# Reshaping a minibinder for an OmpH family protein

Our target is an OmpH family outer membrane protein from Gammaproteobacteria.

Target sequence: MVFSNGVMAEVKIGYVNFGKLMEQSKQGESVRKSLEAEFRGRDQELSVSRDAILKLEEKLKNDGSIMSEANRVKLERDILSKKRDHNRQRDEYREDINIRRNEEVASLQKKVYEVIKQYSEKNQFDLVLTQPVLYASPTVEITDQVLAELNSAN

Starting binder: SPSPRDRLLEDFQARAEEVSARARAAAAAAGDDDEEKPQQAEFNALMDFIEDFMEDNDLGDDMFNVLLILLPV

The predicted pose of the binder on its target:
Amino acid sequence: MVFSNGVMAEVKIGYVNFGKLMEQSKQGESVRKSLEAEFRGRDQELSVSRDAILKLEEKLKNDGSIMSEANRVKLERDILSKKRDHNRQRDEYREDINIRRNEEVASLQKKVYEVIKQYSEKNQFDLVLTQPVLYASPTVEITDQVLAELNSAN
Amino acid sequence: SPSPRDRLLEDFQARAEEVSARARAAAAAAGDDDEEKPQQAEFNALMDFIEDFMEDNDLGDDMFNVLLILLPV
Repeated sequence: MVFSNGVMAEVKIGYVNFGKLMEQSKQGESVRKSLEAEFRGRDQELSVSRDAILKLEEKLKNDGSIMSEANRVKLERDILSKKRDHNRQRDEYREDINIRRNEEVASLQKKVYEVIKQYSEKNQFDLVLTQPVLYASPTVEITDQVLAELNSAN
Repeated sequence: SPSPRDRLLEDFQARAEEVSARARAAAAAAGDDDEEKPQQAEFNALMDFIEDFMEDNDLGDDMFNVLLILLPV
């Protein structure tokens, strides 16, 4: 094998933990607070529904052997009906929050990408990688610097 | 060096990708005769995983939305 004898060009490589930028940025916090506020009422309804079912299940467990058969059968039917209603409500909640999460995350990802690109161009990075990688040394790690840019932007 | 929190969330993301891949494979094997939509089945599996992950790591309720925004899209 013949090697060329010349000056080796240095390539400036950066690494970012994209998930950390999403999670720890002001913009990420704003998304989380917005989703929490938007779905708080439905979260509470699901919690109340679950607690009502658990209370009835505990009654069946503790009192089932001393109840009349008619009352035990009615309690079992009530539990099944409430579970069915709970599952419907939870599925609707999960469908709706998934749509809203995907919208908010797509917008947040775009913002984070734009800041990474701007920071990289300003600091003359040739390539910026994210997970998965097998190894990134501290010298290529720029997550905190990009996070500072995100948190200083308005 | 990565903080314990950074390692935890990296583990979460890696395992969430595995959950997503498994749910997609299961949906492909089931065809279209399941009344639950494939995307909804995947998201439901990811939501169940969030709940299990929070319990397994003793995470408070404030972590729910952190994990939610880190799920694969």

Every structure and every verdict on binding here comes from computation, with no experimental measurement behind it.

## The helices and the tail

We begin with Q40Y, V66Q and L71Q, and the design ranks far lower. Originally, Gln40 in helix 2 grazes target Arg94 and Glu95, Val66 in helix 3 rests against target Glu23 and Arg32, and Leu71 in the tail meets target Arg101. The variant cannot be placed reliably, so we cannot single out a culprit. The starting design remains our template, the best so far.

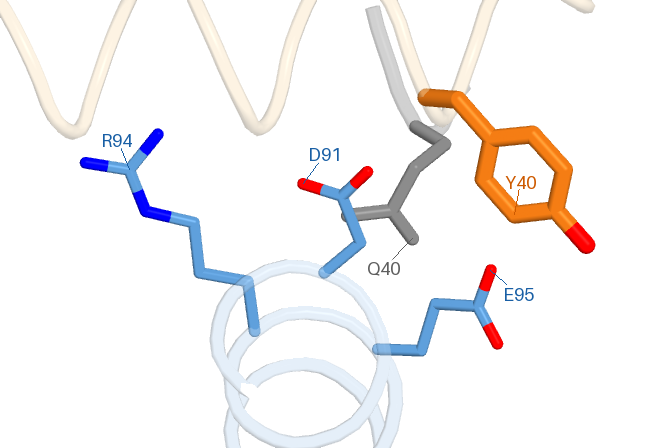
Q40Y, overlaid on the earlier design's pose near target Asp91, Arg94 and Glu95, with the old side chain gray, the new one orange and target residues blue. Throughout, dashed lines are the polar contacts of just the one model drawn; the text follows the consensus of the predictions, so the two can differ.

Round two tries F43Y and D48S in helix 2, and predicted affinity falls sharply. The template's Phe43 lies against target Arg94, Ile97, Asn98 and Arg101, while its Asp48 forms a salt bridge with that same Arg94. Burying a hydroxyl or removing the charge could each be costly, but there is no trustworthy pose to check.

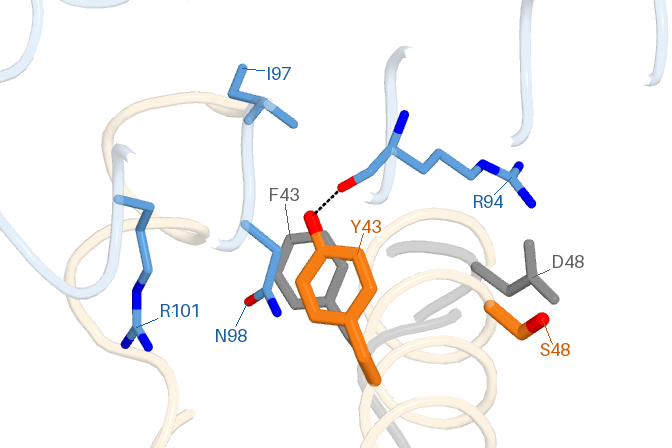
F43Y and D48S beside target Arg94, Ile97, Asn98 and Arg101.

Next come D6E and E10D in helix 1, and the modelled interaction gets stronger. The binder's longer Glu6 keeps the salt bridge to target Lys20 and adds a hydrogen bond to Asn17, despite nearing the target's like-charged Glu141. Its shorter Asp10 still bonds to target Asn17 and Gln131. The charges are unchanged, so better reach may be the reason. We carry both forward.

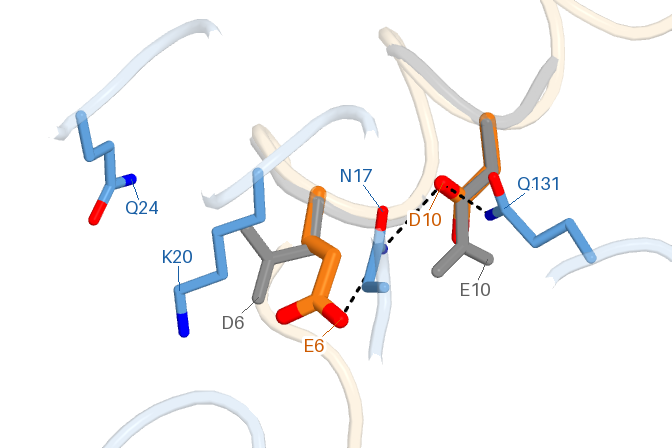
D6E and E10D with target Asn17, Lys20 and Gln131.

With F64N, in helix 3, the design drops far below the new template. The binder's Phe64 only brushes target Tyr93 and Ile97, yet with a small polar residue there, the binding mode becomes uncertain. Such light contact hardly explains this; perhaps the ring supports the binder's own fold.

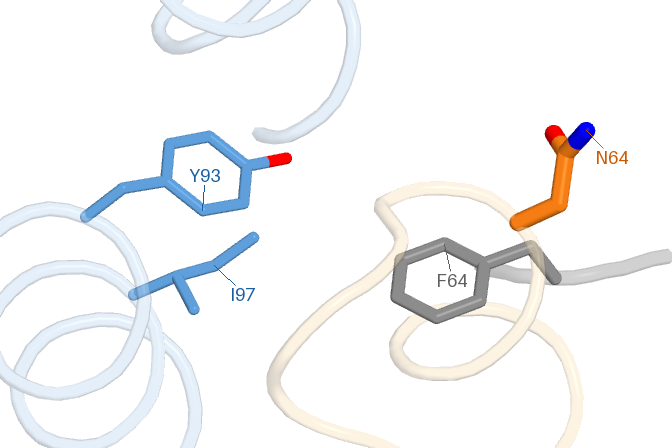
F64N opposite target Tyr93 and Ile97.

Round five puts L71Q and V73I in the tail, and the modelled interaction gets much weaker. The template's Leu71 hydrogen-bonds through its backbone to target Arg101, and its Val73 skims the target. No dependable pose emerges for the variant. L71Q has now appeared in two steep declines, though never alone.

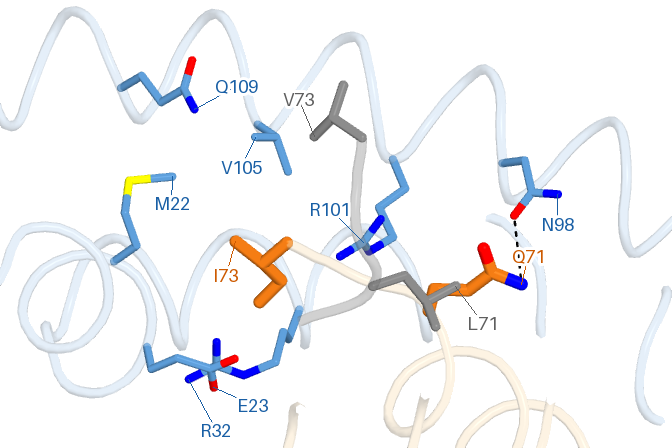
L71Q and V73I, with target residues including Arg101, Val105 and Gln109.

Now take V73Q by itself: predicted affinity rises. Where valine sits loosely near target Arg101, Val105 and Gln109, glutamine's amide makes a hydrogen bond to Arg101. Elsewhere, binder Phe64 settles against target Ile97. Either contact could contribute, and Gln73 joins the template.

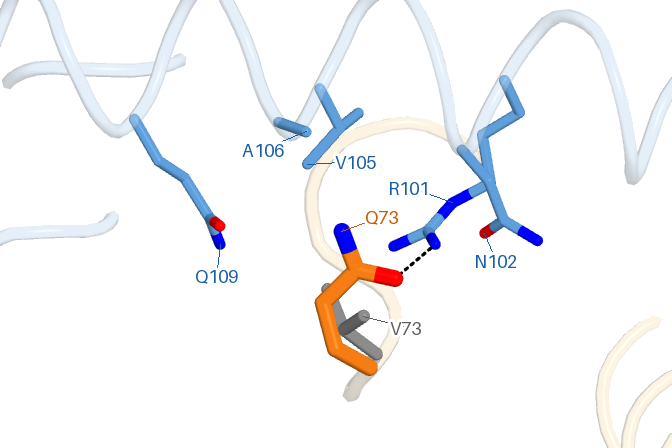
V73Q near target Arg101, Val105 and Gln109.

## Around the target's Arg32

Round seven pairs E6A with I69L, and the design ranks lower. Alanine gives up binder Glu6's links to target Asn17 and Lys20. In helix 3, Ile69 lies against target Arg32 and Val105, whereas leucine keeps Arg32 but shifts toward Met22 and Val31. Binder Leu68 and Gln73 also lose their hydrogen bonds to target Arg101. Either change could be responsible.

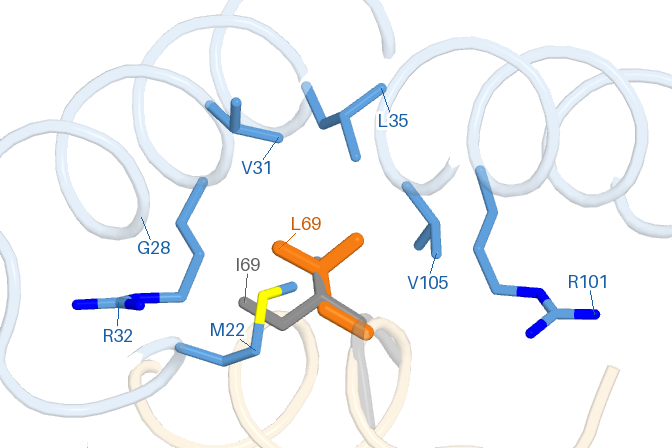
I69L among target Met22, Val31, Arg32 and Val105.

On its own, I69F sends predicted affinity far down. The ring retains isoleucine's partners and adds target Val31, Leu35 and Glu104, but binder Glu6 and Asp10 both let go of target Asn17. Plausibly the extra bulk nudges the whole binder out of position. Notice that touching more of the target need not improve the fit.

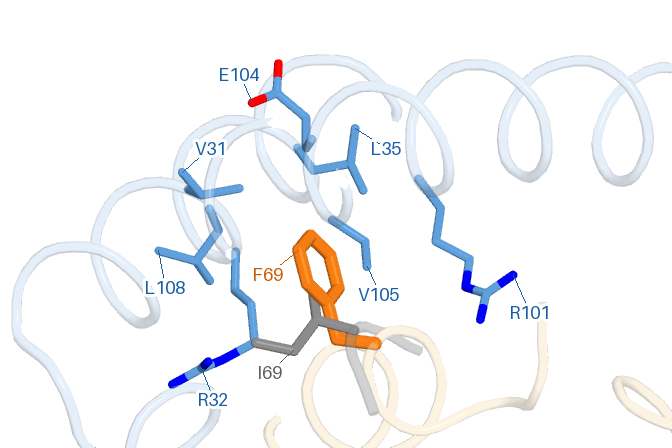
I69F surrounded by target Val31, Arg32, Leu35, Glu104 and Val105.

Round nine combines P38V, M47L and N65Y, and the design ranks higher. In helix 2, position 38 has no lasting target contact before or after, and Leu47 leans on target Arg94 as methionine does. In helix 3, Asn65 meets only target Arg32, while tyrosine also covers Leu35 and Glu36 and hydrogen-bonds to Asp43. A ring with a polar tip seems well suited to that mixed surface.

Meanwhile, binder Gln39 and Gln40 gain hydrogen bonds to target Asn98, and Gln40 bonds to the backbone of target Arg94, although binder Phe43 and Glu51 lose contact with that arginine. We cannot divide the credit, and all three changes enter the template.

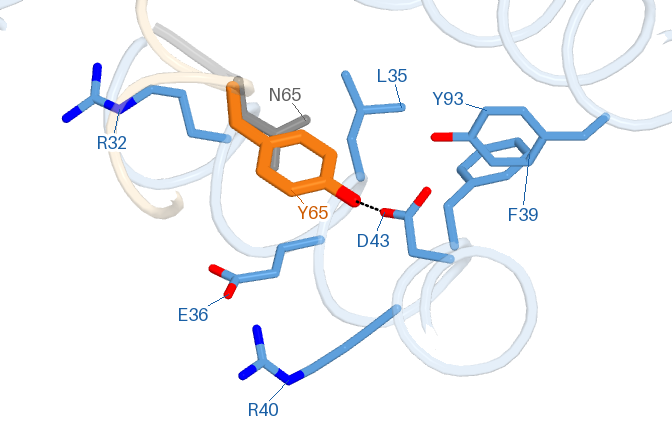
N65Y alongside target Arg32, Leu35, Glu36 and Asp43.

V66T leaves predicted affinity about where it is. Threonine resembles valine in shape but swaps a methyl for a hydroxyl, and its contact with target Glu23 and Arg32 is fainter. That loosening appears tolerable, but the template keeps valine.

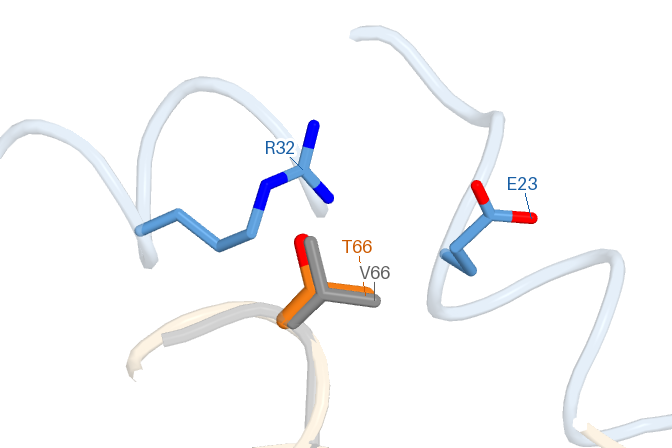
V66T next to target Glu23 and Arg32.

## Along the target's Arg94 and Arg101

In round eleven, R5L, L47T and L71M together weaken the modelled interaction. Leucine cannot maintain binder Arg5's salt bridge from helix 1 to target Glu23. Threonine trades packing against target Arg94 for a hydrogen bond, and methionine keeps the backbone bond to target Arg101 while adding packing there. Binder Phe64 slips off target Ile97, and binder Gln73 loses its hydrogen bond. The missing salt bridge is one suspect among several.

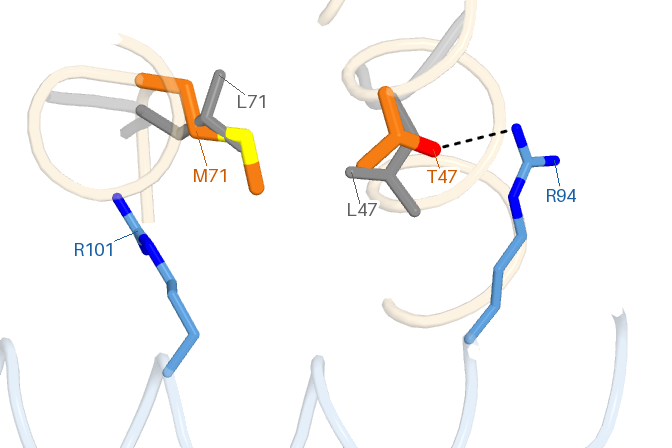
L71M and L47T with target Arg94 and Arg101.

Q73V then reverses an earlier change, and the ranking holds roughly steady. The side-chain hydrogen bond to target Arg101 disappears, but valine still contacts target Val105, and the backbone of binder Pro72 now bonds to the arginine. That may compensate, making glutamine's advantage dependent on its surroundings. Gln73 stays.

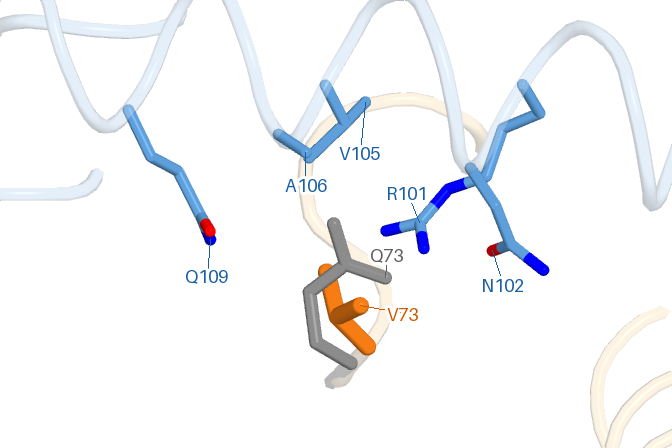
Q73V beside target Arg101, Val105 and Gln109.

With R22A, E35P and F64Y, the modelled interaction is essentially unchanged. Binder positions 22 and 35, in helices 1 and 2, make no sustained target contact in either form. At position 64, tyrosine exchanges packing against target Ile97 for a hydrogen bond to Tyr93. Set beside F64N, this suggests that the ring matters. None of these changes is kept.

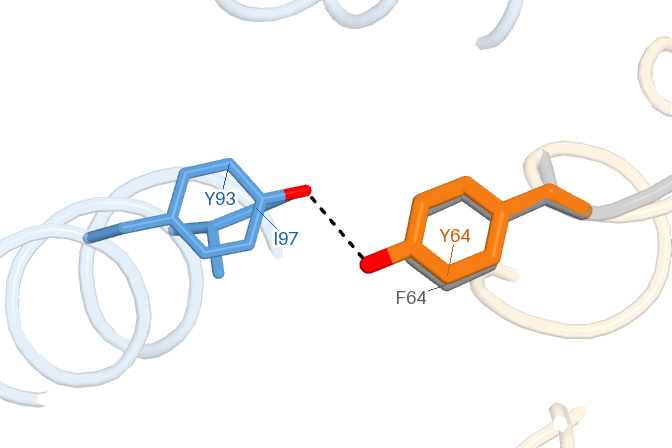
F64Y facing target Tyr93 and Ile97.

## Helix 3 and the patch around the target's Asn17

Round fourteen restores three starting residues through D10E, Y65N and Q73V, and predicted affinity falls. Binder Glu10 still bonds to target Asn17 and Gln131, but Asn65 reaches only target Arg32, and Val73 makes just glancing contact. The binder also loses its Glu6 bond to target Asn17 and its Phe64 contact with Ile97. Since Q73V alone is neutral, suspicion falls on the other changes, especially the lost tyrosine.

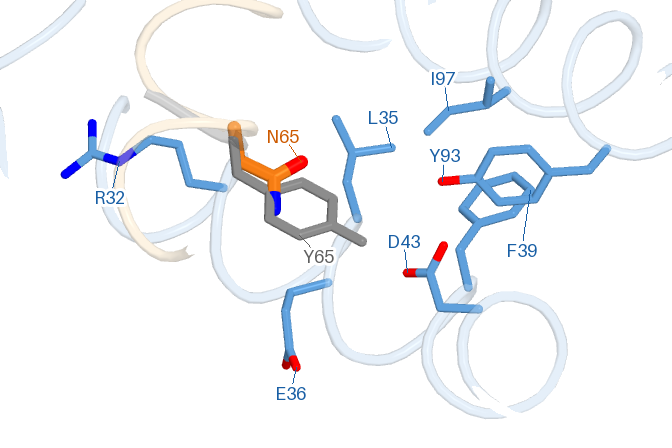
Y65N with target Arg32, Leu35, Glu36 and Asp43.

I69M, L71E and Q73N give a design that ranks below the template. Methionine spreads onto target Val31 and Glu104, glutamate adds a salt bridge to target Arg101, and the shorter asparagine loses glutamine's hydrogen bond. Binder Glu6 and Asp10 release target Asn17, and binder Leu70 leaves target Gly19. The pattern echoes I69F, hinting that position 69 again disturbs the fit.

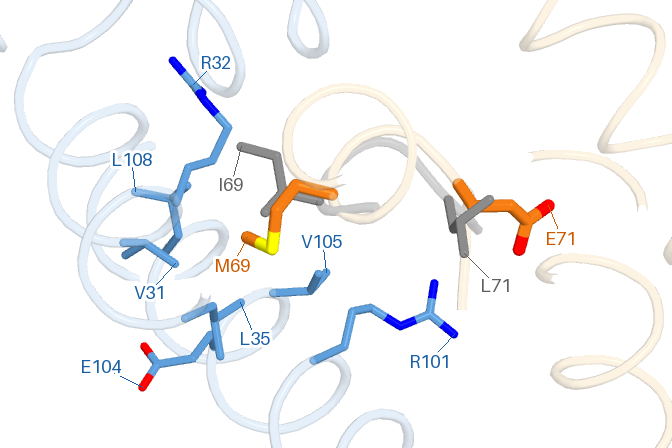
I69M and L71E near target Val31, Arg32, Arg101, Glu104 and Val105.

With E6W and N44Y, the modelled interaction becomes far weaker. Tryptophan lies against target Gly19 and Lys20 but forfeits glutamate's salt bridge and hydrogen bond. In helix 2, tyrosine presses against target Arg94, which asparagine only grazes, while binder Gln39 loses its bond to target Asn98, and binder Gln40 its hold on target Arg94 and Glu95. Either ring may cost more in polar contacts than it repays in packing.

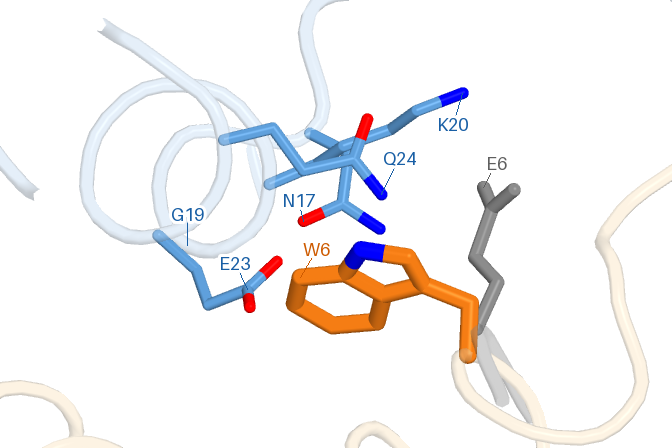
E6W beside target Asn17, Gly19 and Lys20.

## The whole interface

The best design is the template from round nine. It carries D6E, E10D, P38V, M47L, N65Y and V73Q, ranks far higher than the start, and has a confidently predicted interface.

Final binder: SPSPRERLLDDFQARAEEVSARARAAAAAAGDDDEEKVQQAEFNALLDFIEDFMEDNDLGDDMFYVLLILLPQ

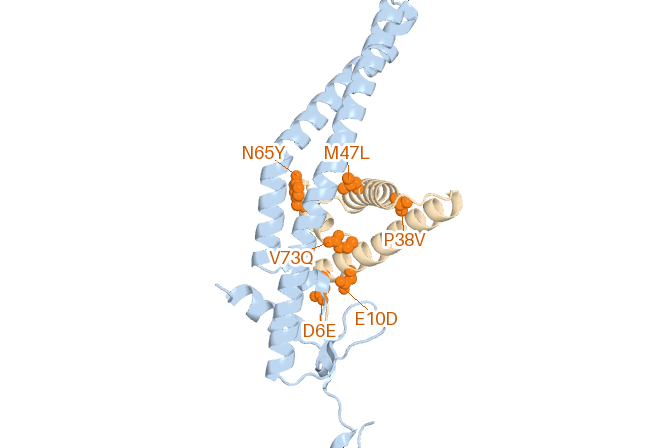
The final complex, with the target pale blue, the binder pale orange and side chains that differ from the start as orange spheres.

So what does this target want? On helix 1, the predictions favor complementary charges and hydrogen bonds: Arg5 for target Glu23, Glu6 for target Lys20 and Asn17, and Asp10 for target Asn17 and Gln131. On helix 2, they favor amides at 39 and 40 for target Asn98, phenylalanine at 43 against target Ile97, and a hydrophobic residue at 47 with an acid at 48 for target Arg94.

On helix 3, they favor an aromatic ring at 64, tyrosine at 65 and isoleucine at 69. The binder's Leu68 and Leu71 hold target Arg101 through their backbones, while position 66 accepts valine or threonine, and 73 glutamine or valine.

The predictions argue most directly against a small polar residue at 64 and a bulky ring at 69. More tentatively, because those changes come in combinations, they discourage removing the charges at 5, 6 and 48 or making position 71 polar.